# Nanobody design against a Bacteroidota Fe/B12 periplasmic-binding domain-containing protein

Target sequence: MLSEIVSPNPEAPVMVIFGGSPIRRAEVLNLIKSIDADITAYGVLSQEEGLQLLQSLPLVSLVLIGGRYTEDQRFAIKQFIADKLPHTAVTEPGWAYTYNDENIKKDLTKKLAEKMIIRNINNKTK

Starting nanobody, numbered sequentially along the chain: QVQLVESGGGLVQAEGSLRLSCLVSGDIFNVFFMGWYRQAPGKQREFVARIFNDGRIDYADSVRGRFTISKDNSKKTLYLQMGSLQPEDTAVYYCRLLARRQYWGQGTQVTVSS

Predicted complex (target, then binder):
């Protein structure tokens, strides 16, 4: 079942999470909420579902690839992004840095801040 | 330009039925899902049902077995058949489509009297 955080702003940055389990996906979505950023996020539970969603979206700010995805799955996801979504950032907890909530939140905050700087003016009036 | 227009809302007695429609106008490409959401007074908007382009269907637990989502691609229309309606189903119902961006309808009111 798809999980989501839906911004009331249809122009909010979009994020996609490749989750490994329903429980851990929900925990990652809660970390995203804690950043207090105006974003729309979709949490999937398989490579196939995630790639289908990425094919539908012309603009994605950030993709999180969960730690339980294999090296081959991870490589395929990153190659799709490089080919079709060249401006999309990727975060890989457990592969690019140690898997824990503090490091995940830190990397999310950094990368979302880089994508949201251009859009801050209108978000302050909400 | 893509627009979603809901219809079929109204007043109905408990245990009654309604069928909501959502007409999609404009050209749409790469649809991931279409769905129904609802918002009761003083509450947050909540998910009701969605149908994916590959035919998968998700239902909220509160409506599973009572509501049926379907679509007719030739009429560009999404449906929600609502049965065994209860007062807690009273809400504004919104159609949503996720494709290149998200699209929302203006909503249709459903009121279930006890």
């Amino acid at each position: 079942m798809l999980s989501e955080i839906v911004s009331p702003n249809p122009e909010a940055p979009v994020m996609v999470i490749f989750g490994g389990s329903p429980i851990r996906r929900a925990e990652v979505l809660n970390l995203i909420k804690s950043i207090d950023a105006d974003i729309t996020a979709y949490g999937v539970l398989s490579q196939e579902e995630g790639l289908q969603l990425l094919q539908s979206l012309p603009l994605v700010s950030l993709v999180l690839i969960g730690g339980r995805y294999t090296e081959d799955q991870r490589f395929a996801i990153k190659q799709f992004i490089a080919d079709k979504l060249p401006h999309t950032a990727v975060t890989e907890p457990g592969w690019a840095y140690t898997y824990n909530d503090e490091n995940i939140k830190k990397d999310l905050t950094k990368k979302l801040a880089e994508k949201m700087i251009i859009r801050n003016i209108n978000n302050k009036t909400k | 330009q893509v627009q979603l227009v809901e219809s079929g809302g109204g007043l109905v007695q408990a245990e009654g039925s309604l069928r909501l429609s959502c007409l999609v106008s404009g050209d749409i490409f790469n649809v991931f899902f279409m769905g129904w959401y609802r918002q009761a007074p003083g509450k947050q908007r909540e998910f009701v049902a969605r149908i994916f382009n590959d035919g998968r269907i998700d239902y909220a637990d509160s409506v599973r077995g009572r509501f049926t989502i379907s679509k007719d691609n030739s009429k560009k229309t999404l449906y929600l058949q609502m049965g065994s309606l209860q007062p807690e189903d009273t809400a504004v119902y919104y159609c949503r489509l996720l494709a290149r961006r998200q699209y929302w309808g203006q909503g249709t009111q459903v009121t279930v009297s006890s």

All complexes here are computed models, and the binding outcomes are predictions drawn from them, not measurements.

## CDR2 and the target's N-terminus

Once F to I at position 52 and D to E at position 58 are made, the binder is predicted to bind more loosely than the starting design, which remains the template for further substitutions. Originally, both residues contact target L2, and D58 also rests on M1. The mutant has no reliable pose to explain the loss.

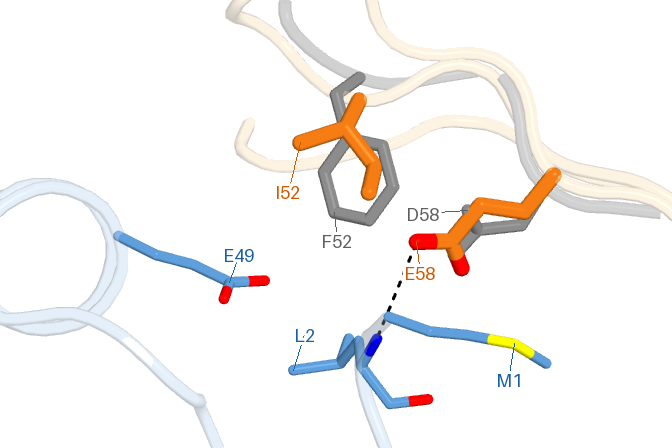
F to I at 52 and D to E at 58 near target M1, L2 and E49, with old side chains gray, new ones orange and target residues blue. Each close-up shows one of several predicted models, with close polar atoms joined by dashes; a bond that most other predictions lack is treated as absent in the text.

D to S at position 54 with D to E at position 58 makes the binder bind better in the model, and this mutant becomes the template. Binder E58 keeps the contacts with target M1 and L2, while S54 has no stable partner. Removing a negative charge near the target's acidic helix may help.

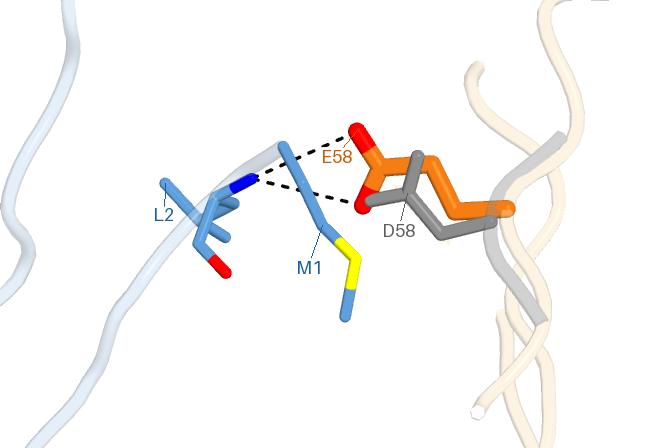
D to E at 58 beside target M1 and L2.

## The three loops across the helix and strands

F to M at position 32, R to W at position 50 and R to Y at position 101: predicted binding deteriorates sharply versus the template. These remove a ring lying against target Q52 and L53, and salt bridges to target E4 and E11. Any could matter, and no dependable pose emerges.

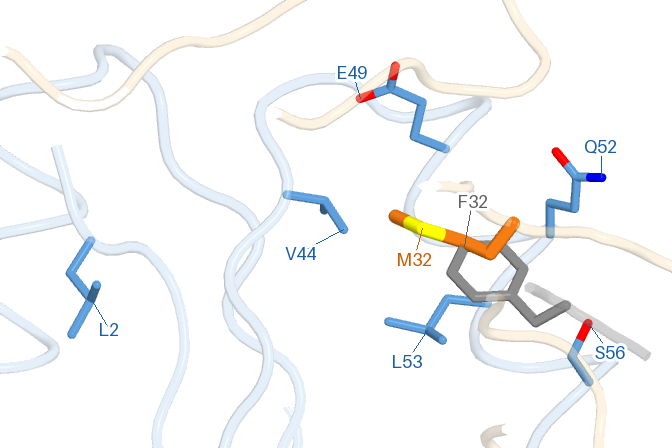
F to M at 32 among target L2, Q52 and L53.

With N to Q at position 30 and L to M at position 98, the binder is expected to bind far more loosely. In the template, N30 meets target S56 and L98 leans on target Y42. The longer side chains may fit poorly, but their placement is uncertain.

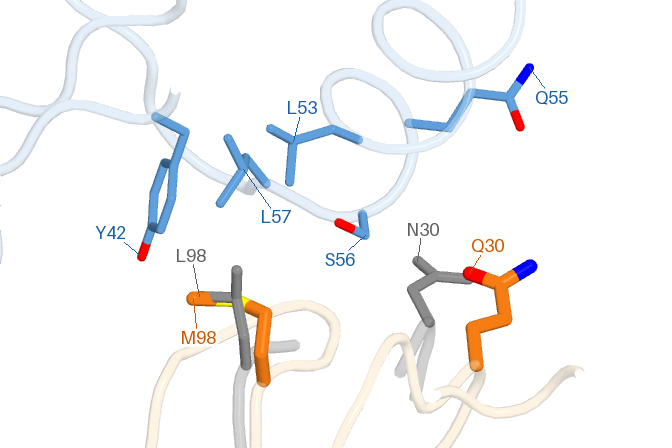
N to Q at 30 and L to M at 98 near target S56 and Y42.

F to I at position 52, N to S at position 53 and Q to N at position 102 make predicted binding better, and all are carried forward. Binder S53 gains a hydrogen bond to target Q52, S54 gains one to E49, and position 102 trades packing on target P10 for one to Y42. These bonds plausibly outweigh the reduced contact of I52 with target L2.

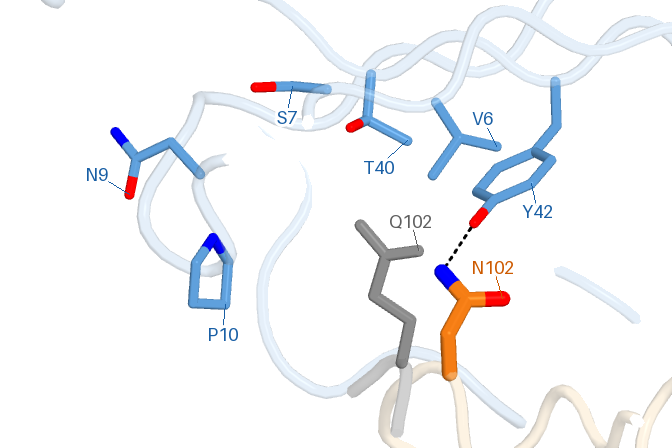
Q to N at 102 near target P10 and Y42.

## CDR1 and CDR2 along the helix

N to R at position 30 and V to I at position 31: computed binding improves, giving a new template. Binder R30 keeps the backbone hydrogen bond to target S56 and also reaches Q55, while I31, like the valine, only grazes S56. Binder S54 adds a backbone hydrogen bond to target Q52. Broader coverage of the helix may explain the gain.

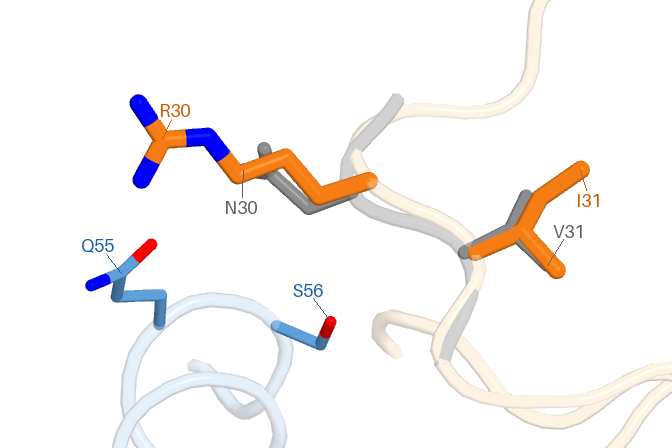
N to R at 30 and V to I at 31 beside target Q55 and S56.

Once I to V at position 52 and R to K at position 101 are introduced, modelled binding is looser. Either residue at 52 sits against target E49, and neither at 101 has a lasting contact in this background, so the contacts do not explain the decline.

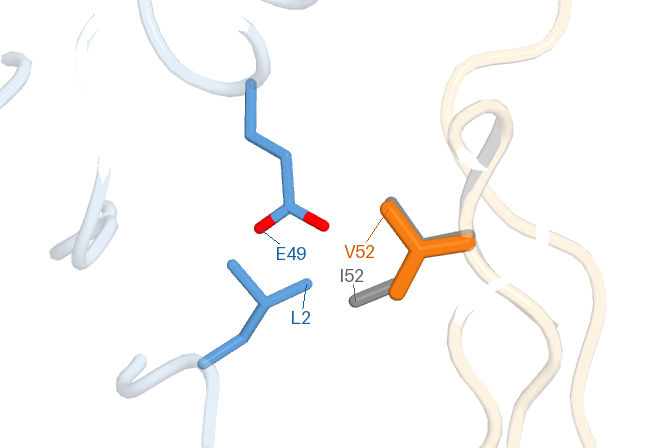
I to V at 52 near target L2 and E49.

F to Y at position 32 with R to S at position 56 makes predicted binding much worse. Target E49 loses its salt bridge to binder R56 and its contacts with positions 32 and 52, while binder S53 and S54 lose side-chain-region hydrogen bonds to Q52 and E49. Serine lacks arginine's reach and charge, though the tyrosine hydroxyl could also disturb this cluster.

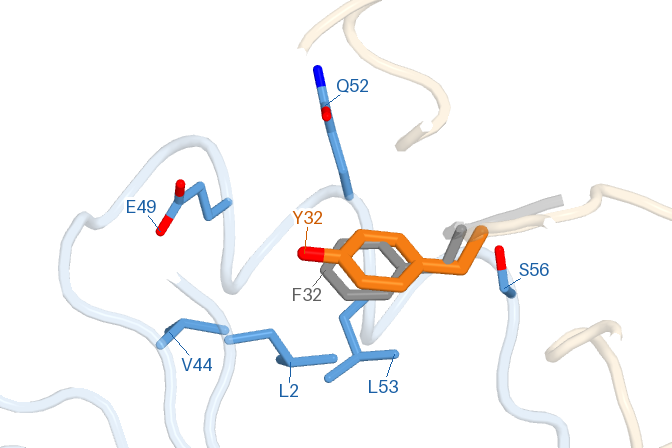
F to Y at 32 among target L2, E49, Q52 and L53.

## The two ends of the helix

A to Y at position 99 and R to H at position 100: computed binding falls far below the template's. Binder H100 still touches target P58 and adds a backbone hydrogen bond to S56, which Y99 only brushes. However, binder R30 stops packing against S56, and S54 loses its backbone bond to target Q52, suggesting that the new rings displace neighbouring loops.

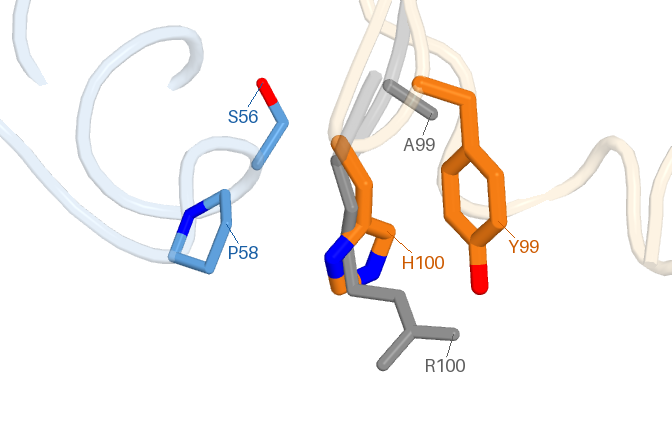
A to Y at 99 and R to H at 100 beside target S56 and P58.

With R to D at position 30 and S to L at position 54, the binder is predicted to hold the target more loosely. Binder D30 keeps target S56 but misses Q55. Binder L54 lies across target E48, E49 and Q52, yet the hydrogen bonds from positions 53 and 54 disappear. Nonpolar bulk seems a poor exchange on this polar surface.

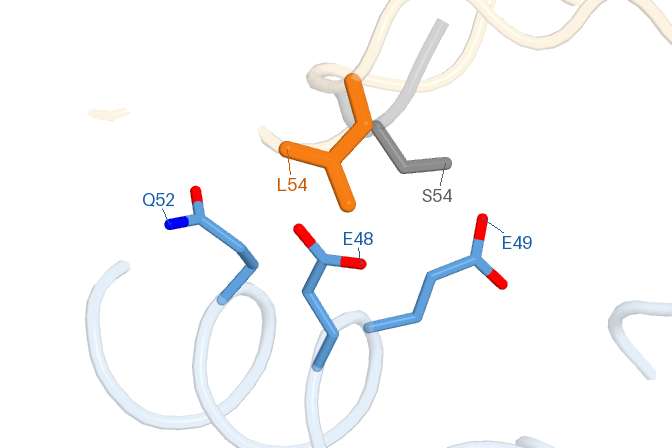
S to L at 54 against target E48, E49 and Q52.

## Charges around target E49 and E4

R to T at position 56, E to S at position 58 and L to K at position 98 make the binder bind far worse in the model. The replaced residues engage, in turn, target E49, the M1 and L2 pair, and Y42. With no trustworthy pose, their roles cannot be separated.

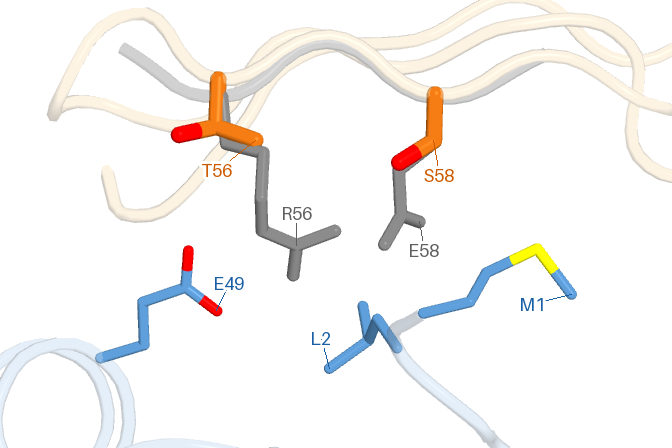
R to T at 56 and E to S at 58, overlaid on the template's pose near target M1, L2 and E49.

F to Y at position 33 and R to E at position 96: predicted binding deteriorates greatly. Binder Y33 retains contact with target L2, but E96 puts a negative charge beside target E4, where R96 forms a salt bridge. Repulsion is the likeliest cause, although it is not tested alone.

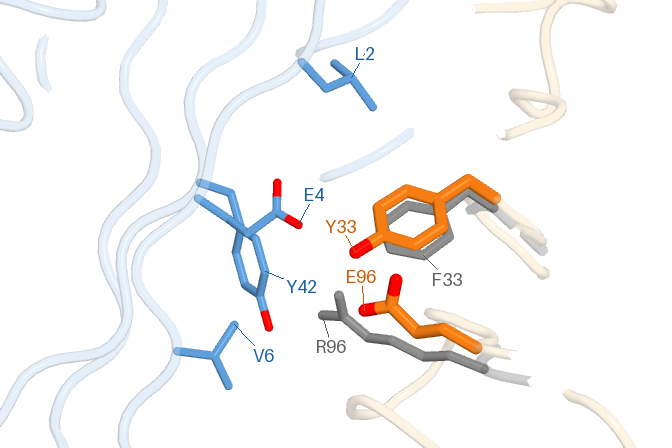
F to Y at 33 and R to E at 96 near target L2 and E4.

## The CDR1 rings and target L2

Once R to N at position 30, F to A at position 33 and I to Y at position 52 are made, binding is expected to be much looser. No clear pose results. Earlier templates accommodate N30, so suspicion falls on losing the F33 ring from target L2 or crowding target E49 with tyrosine.

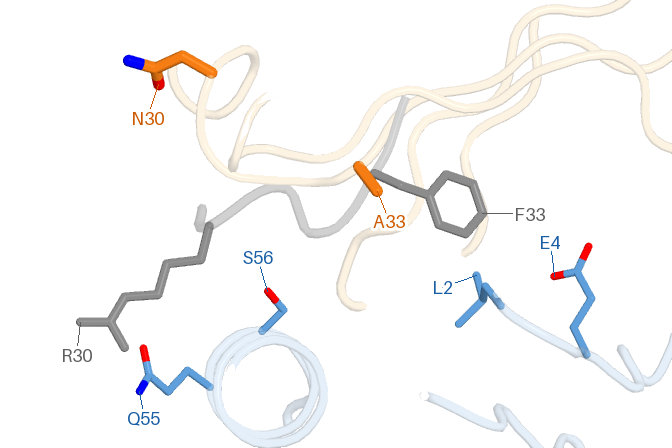
R to N at 30 and F to A at 33, overlaid on the template's pose near target L2, Q55 and S56.

R to N at position 30, F to P at position 32 and I to F at position 52 make computed binding far worse. Template F32 spans target L2, E49, Q52 and L53. The mutant cannot be placed reliably, but N30 and F52 both occur in the starting design, which points to proline removing that ring and constraining the loop.

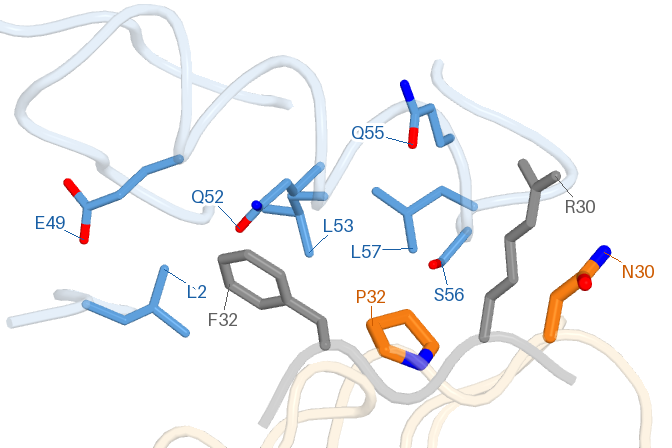
F to P at 32 and R to N at 30 near target L2, L53 and S56.

F to Y at position 32 and F to S at position 33: modelled binding drops steeply versus the template. Both phenylalanines cover target L2, and more polar replacements probably suit that leucine poorly, though the pose is too uncertain to show it.

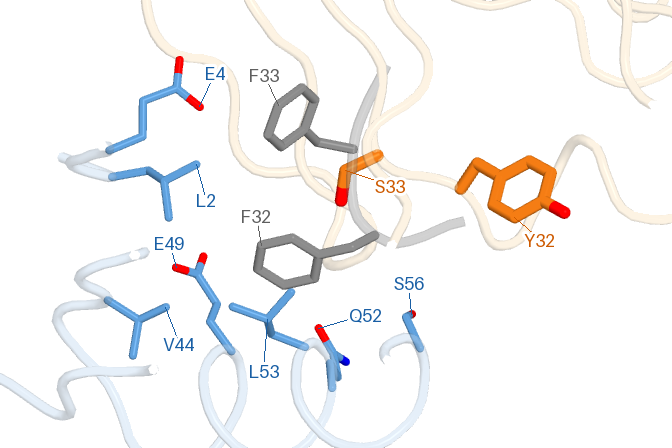
F to Y at 32 and F to S at 33, overlaid on the template's pose near target L2 and L53.

With F to I at position 33, E to P at position 58 and R to G at position 100, the binder is predicted to bind far more loosely. Binder I33 still meets target L2, but proline gives up target M1 and the hydrogen bond to L2's backbone. Binder G100 leaves target P58 and bonds to the S56 backbone, while R30 loses its own bond there. Both edges of the interface appear to suffer.

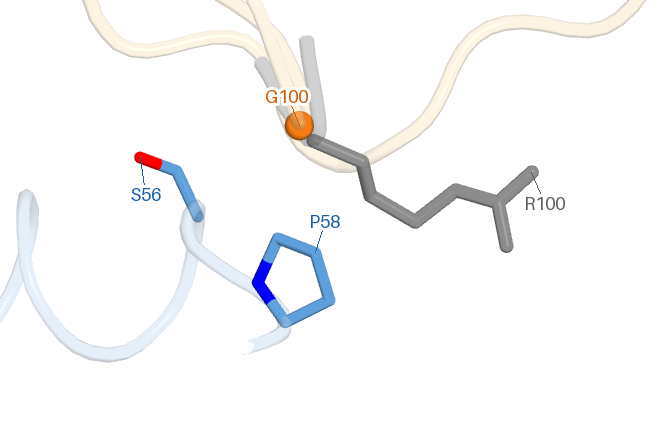
R to G at 100 beside target S56 and P58.

F to V at position 32 with F to Y at position 33 makes expected binding much worse, leaving no credible pose. Valine is probably too short to bridge target L2 and the helix as F32 does, and the hydroxyl at 33 may add a cost.

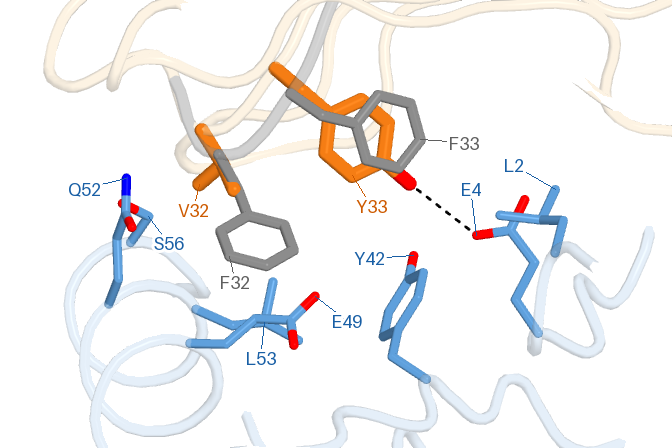
F to V at 32 and F to Y at 33 near target L2, Q52 and L53.

## The whole interface

The best design, predicted to bind far better than the start and with a confidently modelled interface, carries R30, I31, I52, S53, S54, E58 and N102.

Its sequence: QVQLVESGGGLVQAEGSLRLSCLVSGDIFRIFFMGWYRQAPGKQREFVARIISSGRIEYADSVRGRFTISKDNSKKTLYLQMGSLQPEDTAVYYCRLLARRNYWGQGTQVTVSS

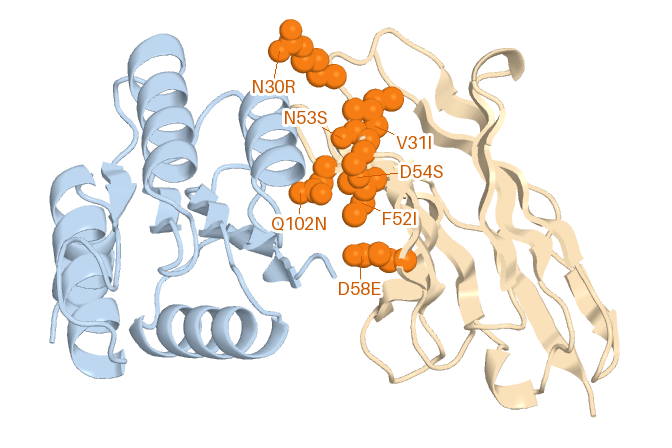
The final complex, with the target pale blue, the binder pale orange and side chains that differ from the start as orange spheres.

The predictions favor phenylalanines at binder positions 32 and 33, covering target L2 and the adjacent helix. Around them, they favor arginines at 50 and 96 for target E4 and at 56 for target E49, and serines at 53 and 54 to hydrogen bond with the helix. At the edges, binder E58 holds the target's N-terminus, R30 lies along target Q55 and S56, R100 rests on target P58, and L98 and N102 engage target Y42.

Every mutant combines substitutions, so individual preferences remain inferences. With that limit, the models argue against shrinking or adding polarity to the CDR1 rings, removing or reversing the charges facing target E4 and E49, placing proline at 58, and adding bulk at 54 or 99.